# Nanobody variants against a Bacillota GNAT family acetyltransferase

The starting design was a 126-residue nanobody (VHH), modelled with all three CDR loops against a GNAT family acetyltransferase from Bacillota.

Target sequence: MTERIIDEELKLIPYYRNDEASLPWYQDLDVCKQVDNRDEPYDLDLLHAMYDYLSSHGDCYYIEYKGTLVGDVSLRDNAEVAIVVCKEYQNQHIGRRCVEDMLKLAKEKGMDTVKANIYSFNGQSRRMFEAVGFKKIDEEWYEYQSR

Starting design: QVQLVETGGGLVQPGGSLRLSCTASGFTFSLYAMNWVRQAPGKGLEWLSGIEYDDGETYYADSVKGRFTISRDNAKNTLYLQMNSLQPDDTAVYFCAKQKPSSVVQFGSLSALDYWGQGTQVTVSS

Predicted starting complex, target first:
Amino acid sequence: MTERIIDEELKLIPYYRNDEASLPWYQDLDVCKQVDNRDEPYDLDLLHAMYDYLSSHGDCYYIEYKGTLVGDVSLRDNAEVAIVVCKEYQNQHIGRRCVEDMLKLAKEKGMDTVKANIYSFNGQSRRMFEAVGFKKIDEEWYEYQSR
Amino acid sequence: QVQLVETGGGLVQPGGSLRLSCTASGFTFSLYAMNWVRQAPGKGLEWLSGIEYDDGETYYADSVKGRFTISRDNAKNTLYLQMNSLQPDDTAVYFCAKQKPSSVVQFGSLSALDYWGQGTQVTVSS
């Protein structure tokens, strides 16, 4: 698994253990609620379990924006995409650009569809995925058809 | 409304077998990981097994690995647990449970389960 270059400011770096960078993203309760419908921060055991699963069942990347790690994005072997951008860097179209790159990766892997699970209360994420071209197919599921 | 209804429990002798079924409704069954959990008399809840929604990858607690087999039939909205080589300490109420939709897949955690069935009694006794 190699770096993915999205543009001059934005890269995807293959996952490696970096708790100092990543744990703080999952200390924000709004992020935890959006990602996992969780009202408590992640501890290291949960964080490691998440990344171990994502990296062993697909491609998992850190998002590097202007030299700073600001979140993660993953594409699972079952064609499910997930993304977290830390609170300070949200609303800068980082998420949209990363998801669009995951659609390119999915096409490279021959995936005909890509899915995302997005909680009903996460309107920000739903709007971003719709802007990329995902369609709602179930109460908490969105789908992008590769053509 | 999500509903999970377990059937197939009963009385069985040590060394025997049972197959539990869980019929699901009120959600798109094929899009969710499913789990089995049990509660022995006077004990807490014990996670037993889980099955993914996509490729059907299965996971087992060490206490049942090799004896129990989880499976699913998405066309029938049904989850199964085949239990072999049953012993008296397998006596419990067995619950079917739906896993939360989440970017974190965490089999073995009861906190990952959002809806539960009413349970079915399994008794292993001479």

Residues are numbered sequentially along each chain, not by an antibody scheme. In CDR1, T28, L31 and Y32 met target D138, W141 and E140, respectively. CDR2 hydrogen-bonded to target Y53, H57, N78 and E80. In CDR3, P101 lay against target N117, Y119 and E140, while S102, V104 and V105 reached a largely helical surface that included target D36, M50 and Y53.

All structures and effects on binding came from computational assessment of predicted complexes, not from measurement.

## 1. L to I at position 31

This CDR1 mutation ranked worse than the starting design, which remained the current lead. L31 had packed against target W141. The isoleucine variant could not be placed reliably, so its contacts offer no explanation.

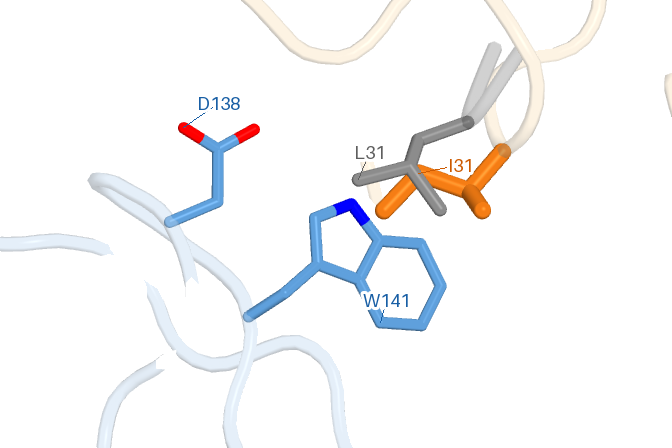
L to I at position 31 near target D138 and W141, with the old side chain gray, the new one orange and target residues blue. In every panel, a dashed line is a polar contact in that particular model; the text counts only contacts that most of the models share.

## 2. S to K at position 103

Lysine at this CDR3 position was predicted to stabilize the complex and was carried forward. Serine had only grazed target V35, L54 and A82. Lysine packed against these and M50, formed a salt bridge with target D72, and hydrogen-bonded to target Y26 and, through its backbone, D36. A long aliphatic stem with a charged tip appears to suit this hydrophobic, partly acidic site, although binder V104 lost its packing against target D36.

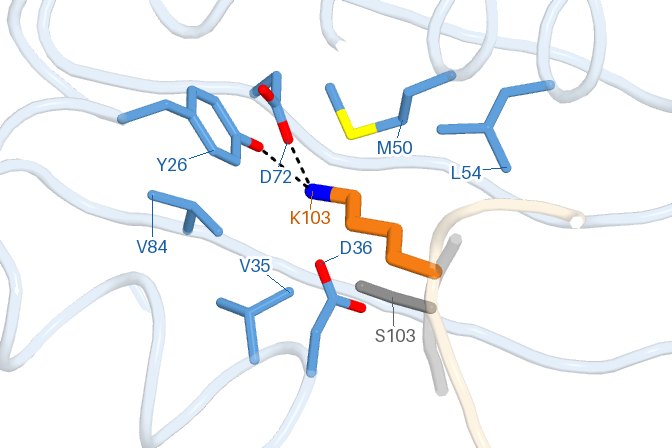
S to K at position 103, among target Y26, V35, D36, M50, L54 and D72.

## 3. Y to I at position 32

The calculation disfavored isoleucine at this CDR1 position. In the current lead, Y32 hydrogen-bonded to target E140 and W141 and rested against W141. Isoleucine, with neither ring nor hydroxyl, made no persistent contact.

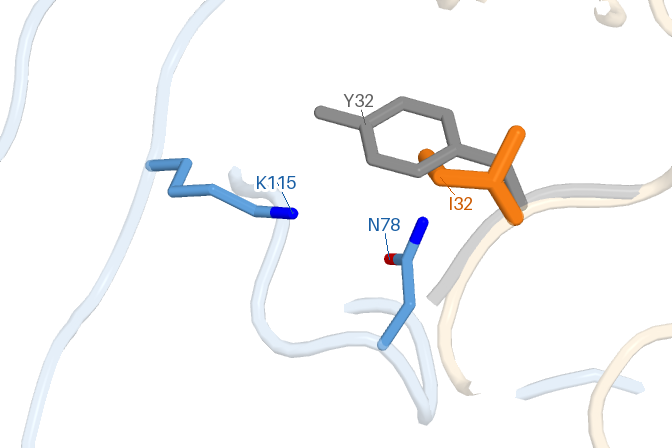
Y to I at position 32, with the old binder overlaid on the new pose and target N78 and K115 drawn.

## 4. T to N at position 28

Asparagine left the ranking essentially unchanged and was not adopted. T28 had hydrogen-bonded to target D138, which N28 only brushed, suggesting that this bond contributed little.

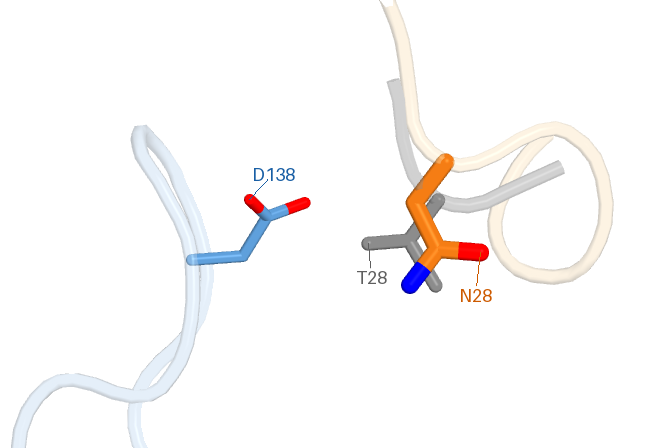
T to N at position 28, beside target D138.

## 5. S to R at position 102

By the model, the arginine variant was less likely to bind. Serine had hydrogen-bonded to target D36. Arginine bonded to that residue's backbone but brought its positive charge near target R38. Repulsion may have outweighed new polar contacts from binder D54 and D55, though binder Y53 and K103 also lost contacts with target N78 and L54, respectively.

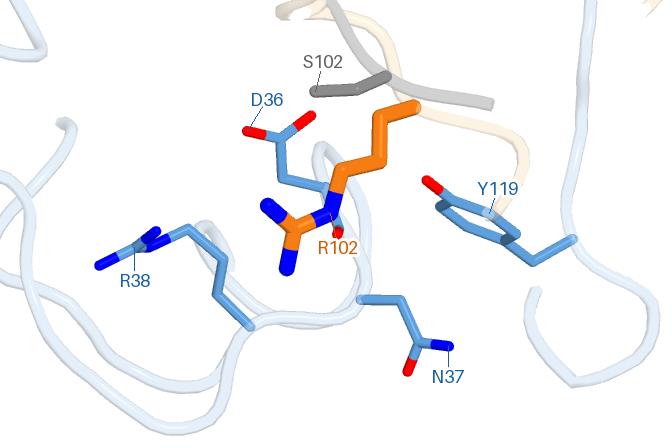
S to R at position 102, with target D36, N37, R38 and Y119.

## 6. Y to L at position 32

Leucine ranked worse than the current lead. It made only glancing contact with target W141 and lost the tyrosine's hydrogen bonds. Together with step 3, this suggests that aliphatic bulk cannot replace a polar aromatic side chain here.

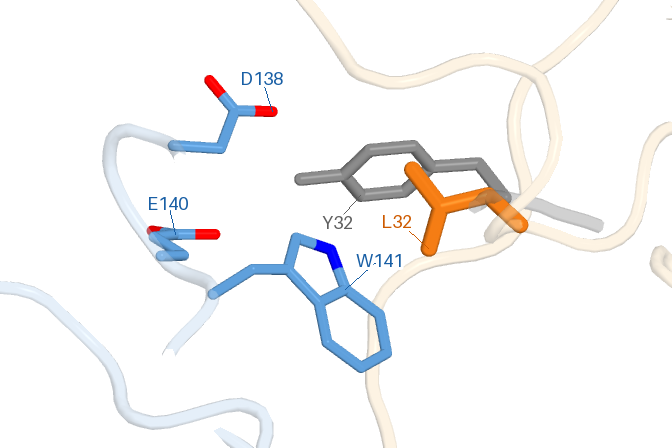
Y to L at position 32, near target D138, E140 and W141.

## 7. Y to N at position 53

The calculation favored this CDR2 mutation, and the variant became the current lead. The binder's tyrosine had hydrogen-bonded to target N78 and E80 and packed against W141, whereas asparagine only skimmed these residues and R76. Binder E52 gained packing against target Y53. The local contacts do not explain the improvement, although a smaller residue may have let the loop settle better.

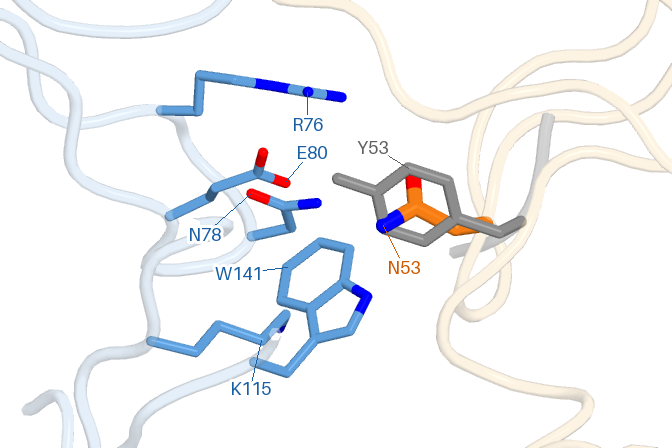
Y to N at position 53, with target R76, N78, E80 and W141.

## 8. N to D at position 53

Aspartate ranked about level with asparagine, which was retained. In place of the light contacts of N53, it formed a salt bridge with target R76 and a hydrogen bond to N78. It also sat near the acidic target E80, so attraction and repulsion may have cancelled. Elsewhere, binder L31 lost packing against target D138, and binder D54 lost its salt bridge with target K115.

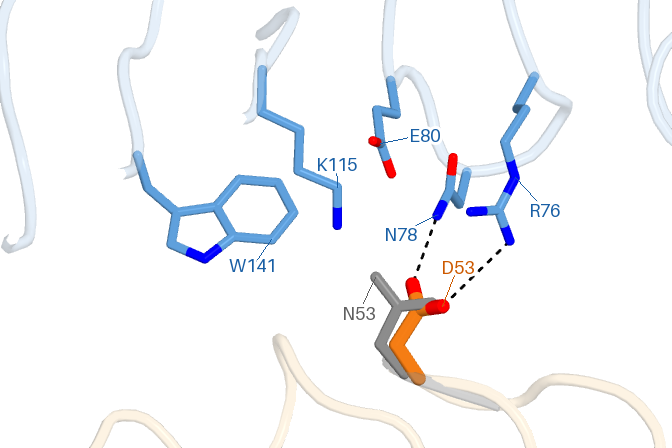
N to D at position 53, among target R76, N78, E80 and K115.

## 9. D to Y at position 54

Tyrosine was neither favored nor disfavored, and D54 stayed. The aspartate's hydrogen bond to target N78 and salt bridge with K115 gave way to packing against K115, apparently an even exchange.

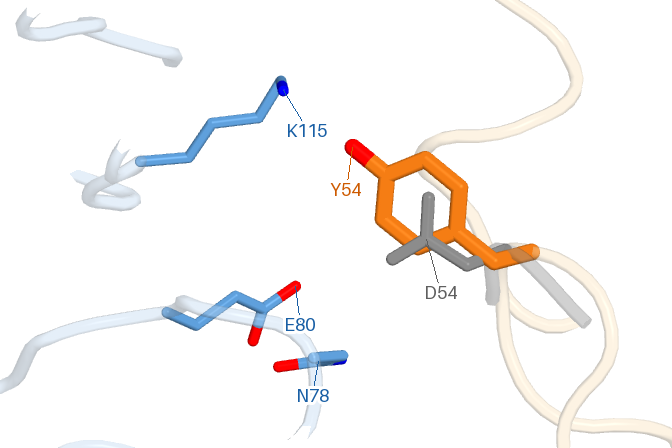
D to Y at position 54, beside target N78, E80 and K115.

## 10. L to K at position 31

Lysine here was predicted to destabilize the complex severely. Leucine had packed against target K115, D138 and W141. Lysine kept the W141 contact and formed a salt bridge with target E143, but lay close to the positive K115. Repulsion probably dominated, despite a new backbone hydrogen bond from binder S102 to target R76.

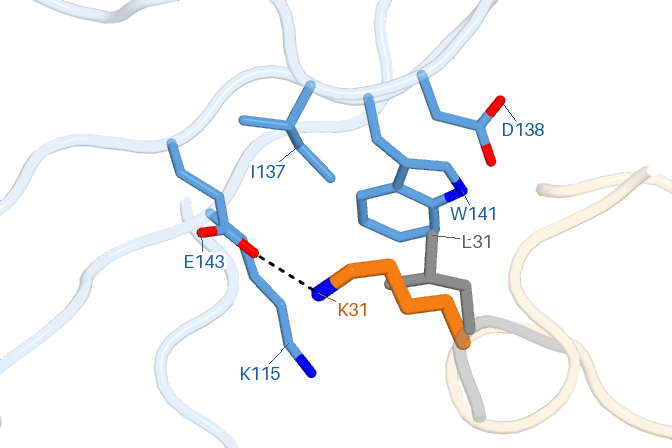
L to K at position 31, with target K115, D138, W141 and E143.

## 11. V to Y at position 104

This CDR3 mutation ranked worse. Valine had nestled against target Y42, L46 and M50, while tyrosine lay against target M50 and Y53. Binder S102 lost its hydrogen bond to target D36, and binder E52 traded packing against target Y53 for a salt bridge with R76. The ring may have been too bulky for this surface.

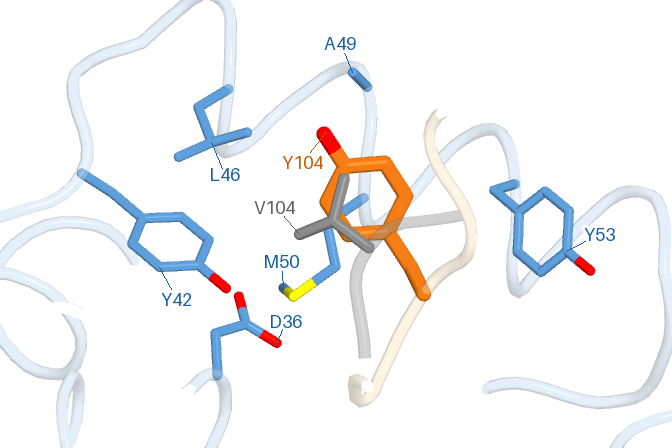
V to Y at position 104, near target Y42, L46, M50 and Y53.

## 12. K to S at position 103

Restoring serine made the design far less likely to bind, by the model. Of the lysine's contacts, only the backbone hydrogen bond to target D36 survived, and binder E52 also lost its packing against target Y53. As in step 2, the lysine side chain appeared to act as an anchor.

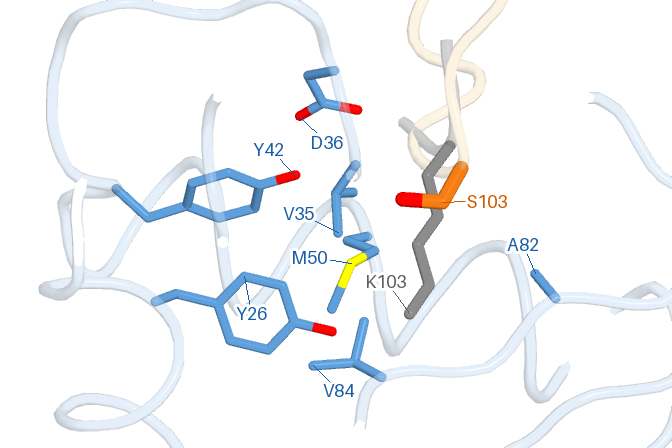
K to S at position 103, among target Y26, V35, D36, M50 and A82.

## 13. K to R at position 103

Arginine ranked on a par with lysine, which stayed in the current lead. It preserved the salt bridge with target D72 and the hydrogen bonds to Y26 and D36, while part of its packing shifted from target L54 and A82 to D36 and V84. Either long, cationic side chain seemed to serve.

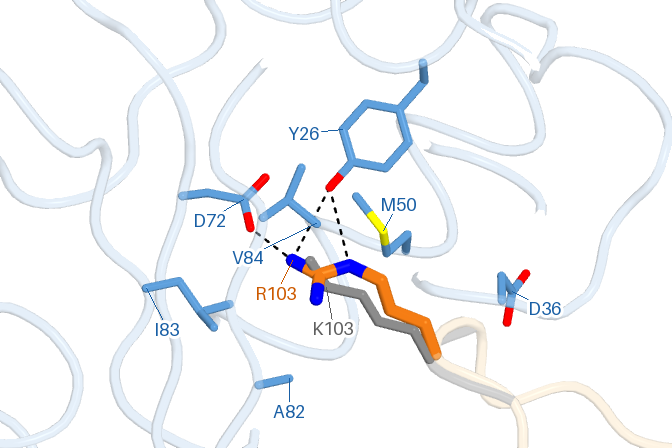
K to R at position 103, with target Y26, D36, M50, D72 and V84.

## 14. K to F at position 103

Phenylalanine was disfavored by the calculation. It packed broadly, adding target Y26, D36 and V84 to the lysine's packing partners, and its backbone bonded to target D36 and R76. It lacked the salt bridge with D72 and the hydrogen bond to Y26, however, implying that hydrophobic filling could not replace them.

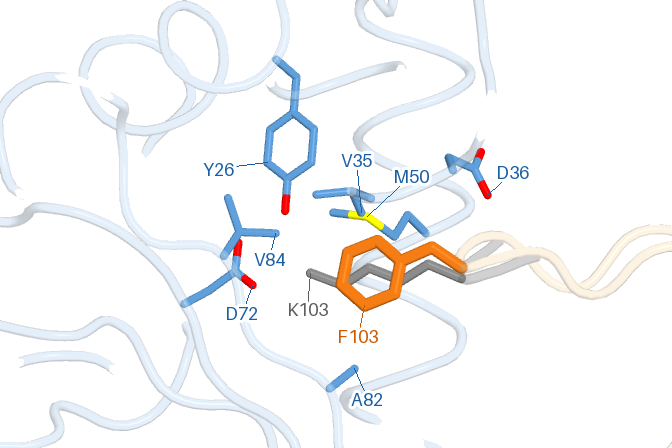
K to F at position 103, among target Y26, V35, M50, D72, A82 and V84.

## 15. L to Q at position 31

Glutamine made no appreciable difference to the ranking, and leucine was kept. Packing against target W141 persisted, while that against K115 and D138 was lost. Gains by binder Y32, K100 and P101, with target E140, N37 and Y119 respectively, may have compensated.

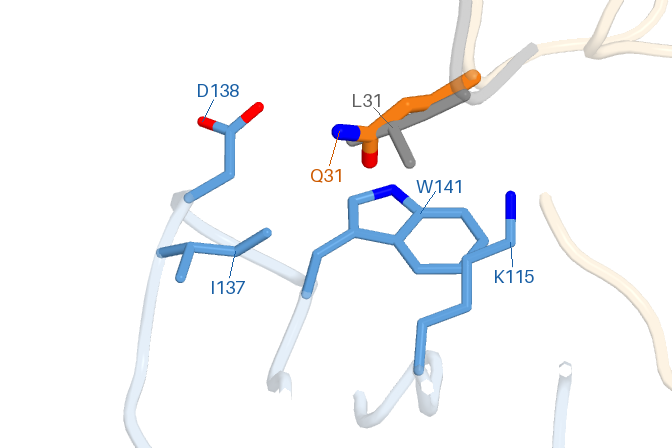
L to Q at position 31, beside target K115, I137, D138 and W141.

## 16. V to G at position 104

Glycine ranked better and was carried forward. It gave up the valine's packing against target Y42, L46 and M50 and scarcely met the surface, and binder S102 lost its hydrogen bond to target D36. In return, binder Y32 bonded to target E140, K100 bonded to the backbone of target N37, and P101 packed against target Y119. Less bulk or more flexibility may have helped CDR3 seat itself, since the same new contacts brought no net benefit in step 15.

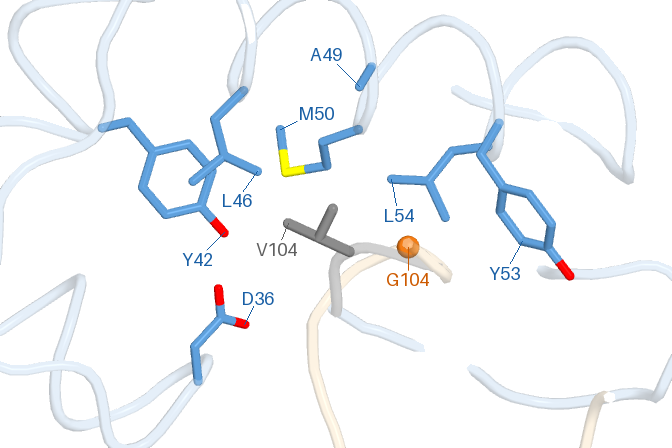
V to G at position 104, near target Y42, L46, M50, Y53 and L54.

## 17. N to Y at position 53

Returning to tyrosine was predicted to destabilize the complex, so asparagine remained. In the current lead, N53 hydrogen-bonded to target E80. Tyrosine kept that bond, added one to target N78 and packed against W141, and binder D54, K100 and Q106 also gained contacts. Binder E52 lost its packing against target Y53, mirroring step 7, but the contacts otherwise leave the result unexplained.

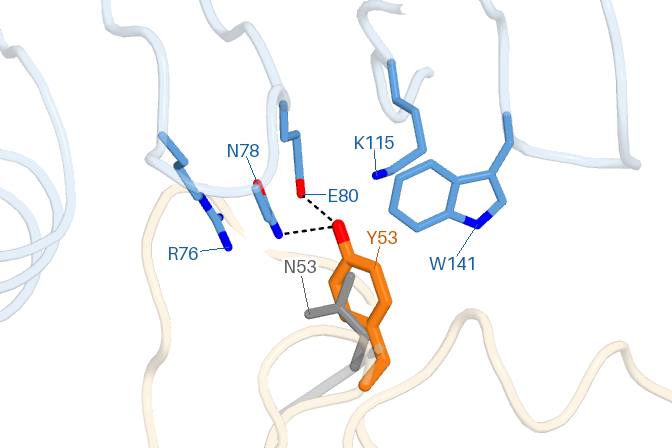
N to Y at position 53, with target R76, N78, E80 and W141.

## The final design and the target's preferences

The best design combined S to K at position 103, Y to N at position 53 and V to G at position 104. It ranked far better than the start, and its interface was predicted with confidence.

Final design: QVQLVETGGGLVQPGGSLRLSCTASGFTFSLYAMNWVRQAPGKGLEWLSGIENDDGETYYADSVKGRFTISRDNAKNTLYLQMNSLQPDDTAVYFCAKQKPSKGVQFGSLSALDYWGQGTQVTVSS

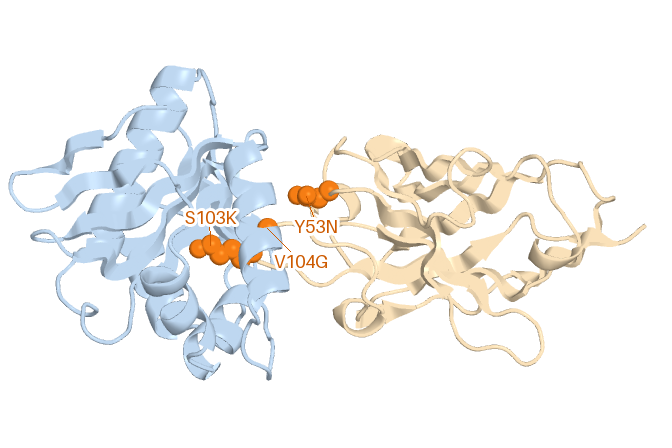
The whole final complex, with the target pale blue, the binder pale orange and the side chains that differ from the start as orange spheres.

The predictions favored a long, positively charged side chain at binder position 103, either lysine or arginine, able to pack along target M50 and reach D72 and Y26. Serine was strongly disfavored there, and phenylalanine also fell short. In CDR1, they favored tyrosine over aliphatic residues at position 32, facing target E140 and W141, and leucine or glutamine over isoleucine or lysine at position 31.

Smaller residues were preferred at position 104, where glycine led, and at position 53, where asparagine and aspartate were comparable. Positions 28 and 54 tolerated the mutations tried. The calculations argued against tyrosine at binder positions 53 and 104, and against positive charge at position 31, near target K115, or at position 102, near target R38. Additional contacts alone did not make a design more likely to bind in the model.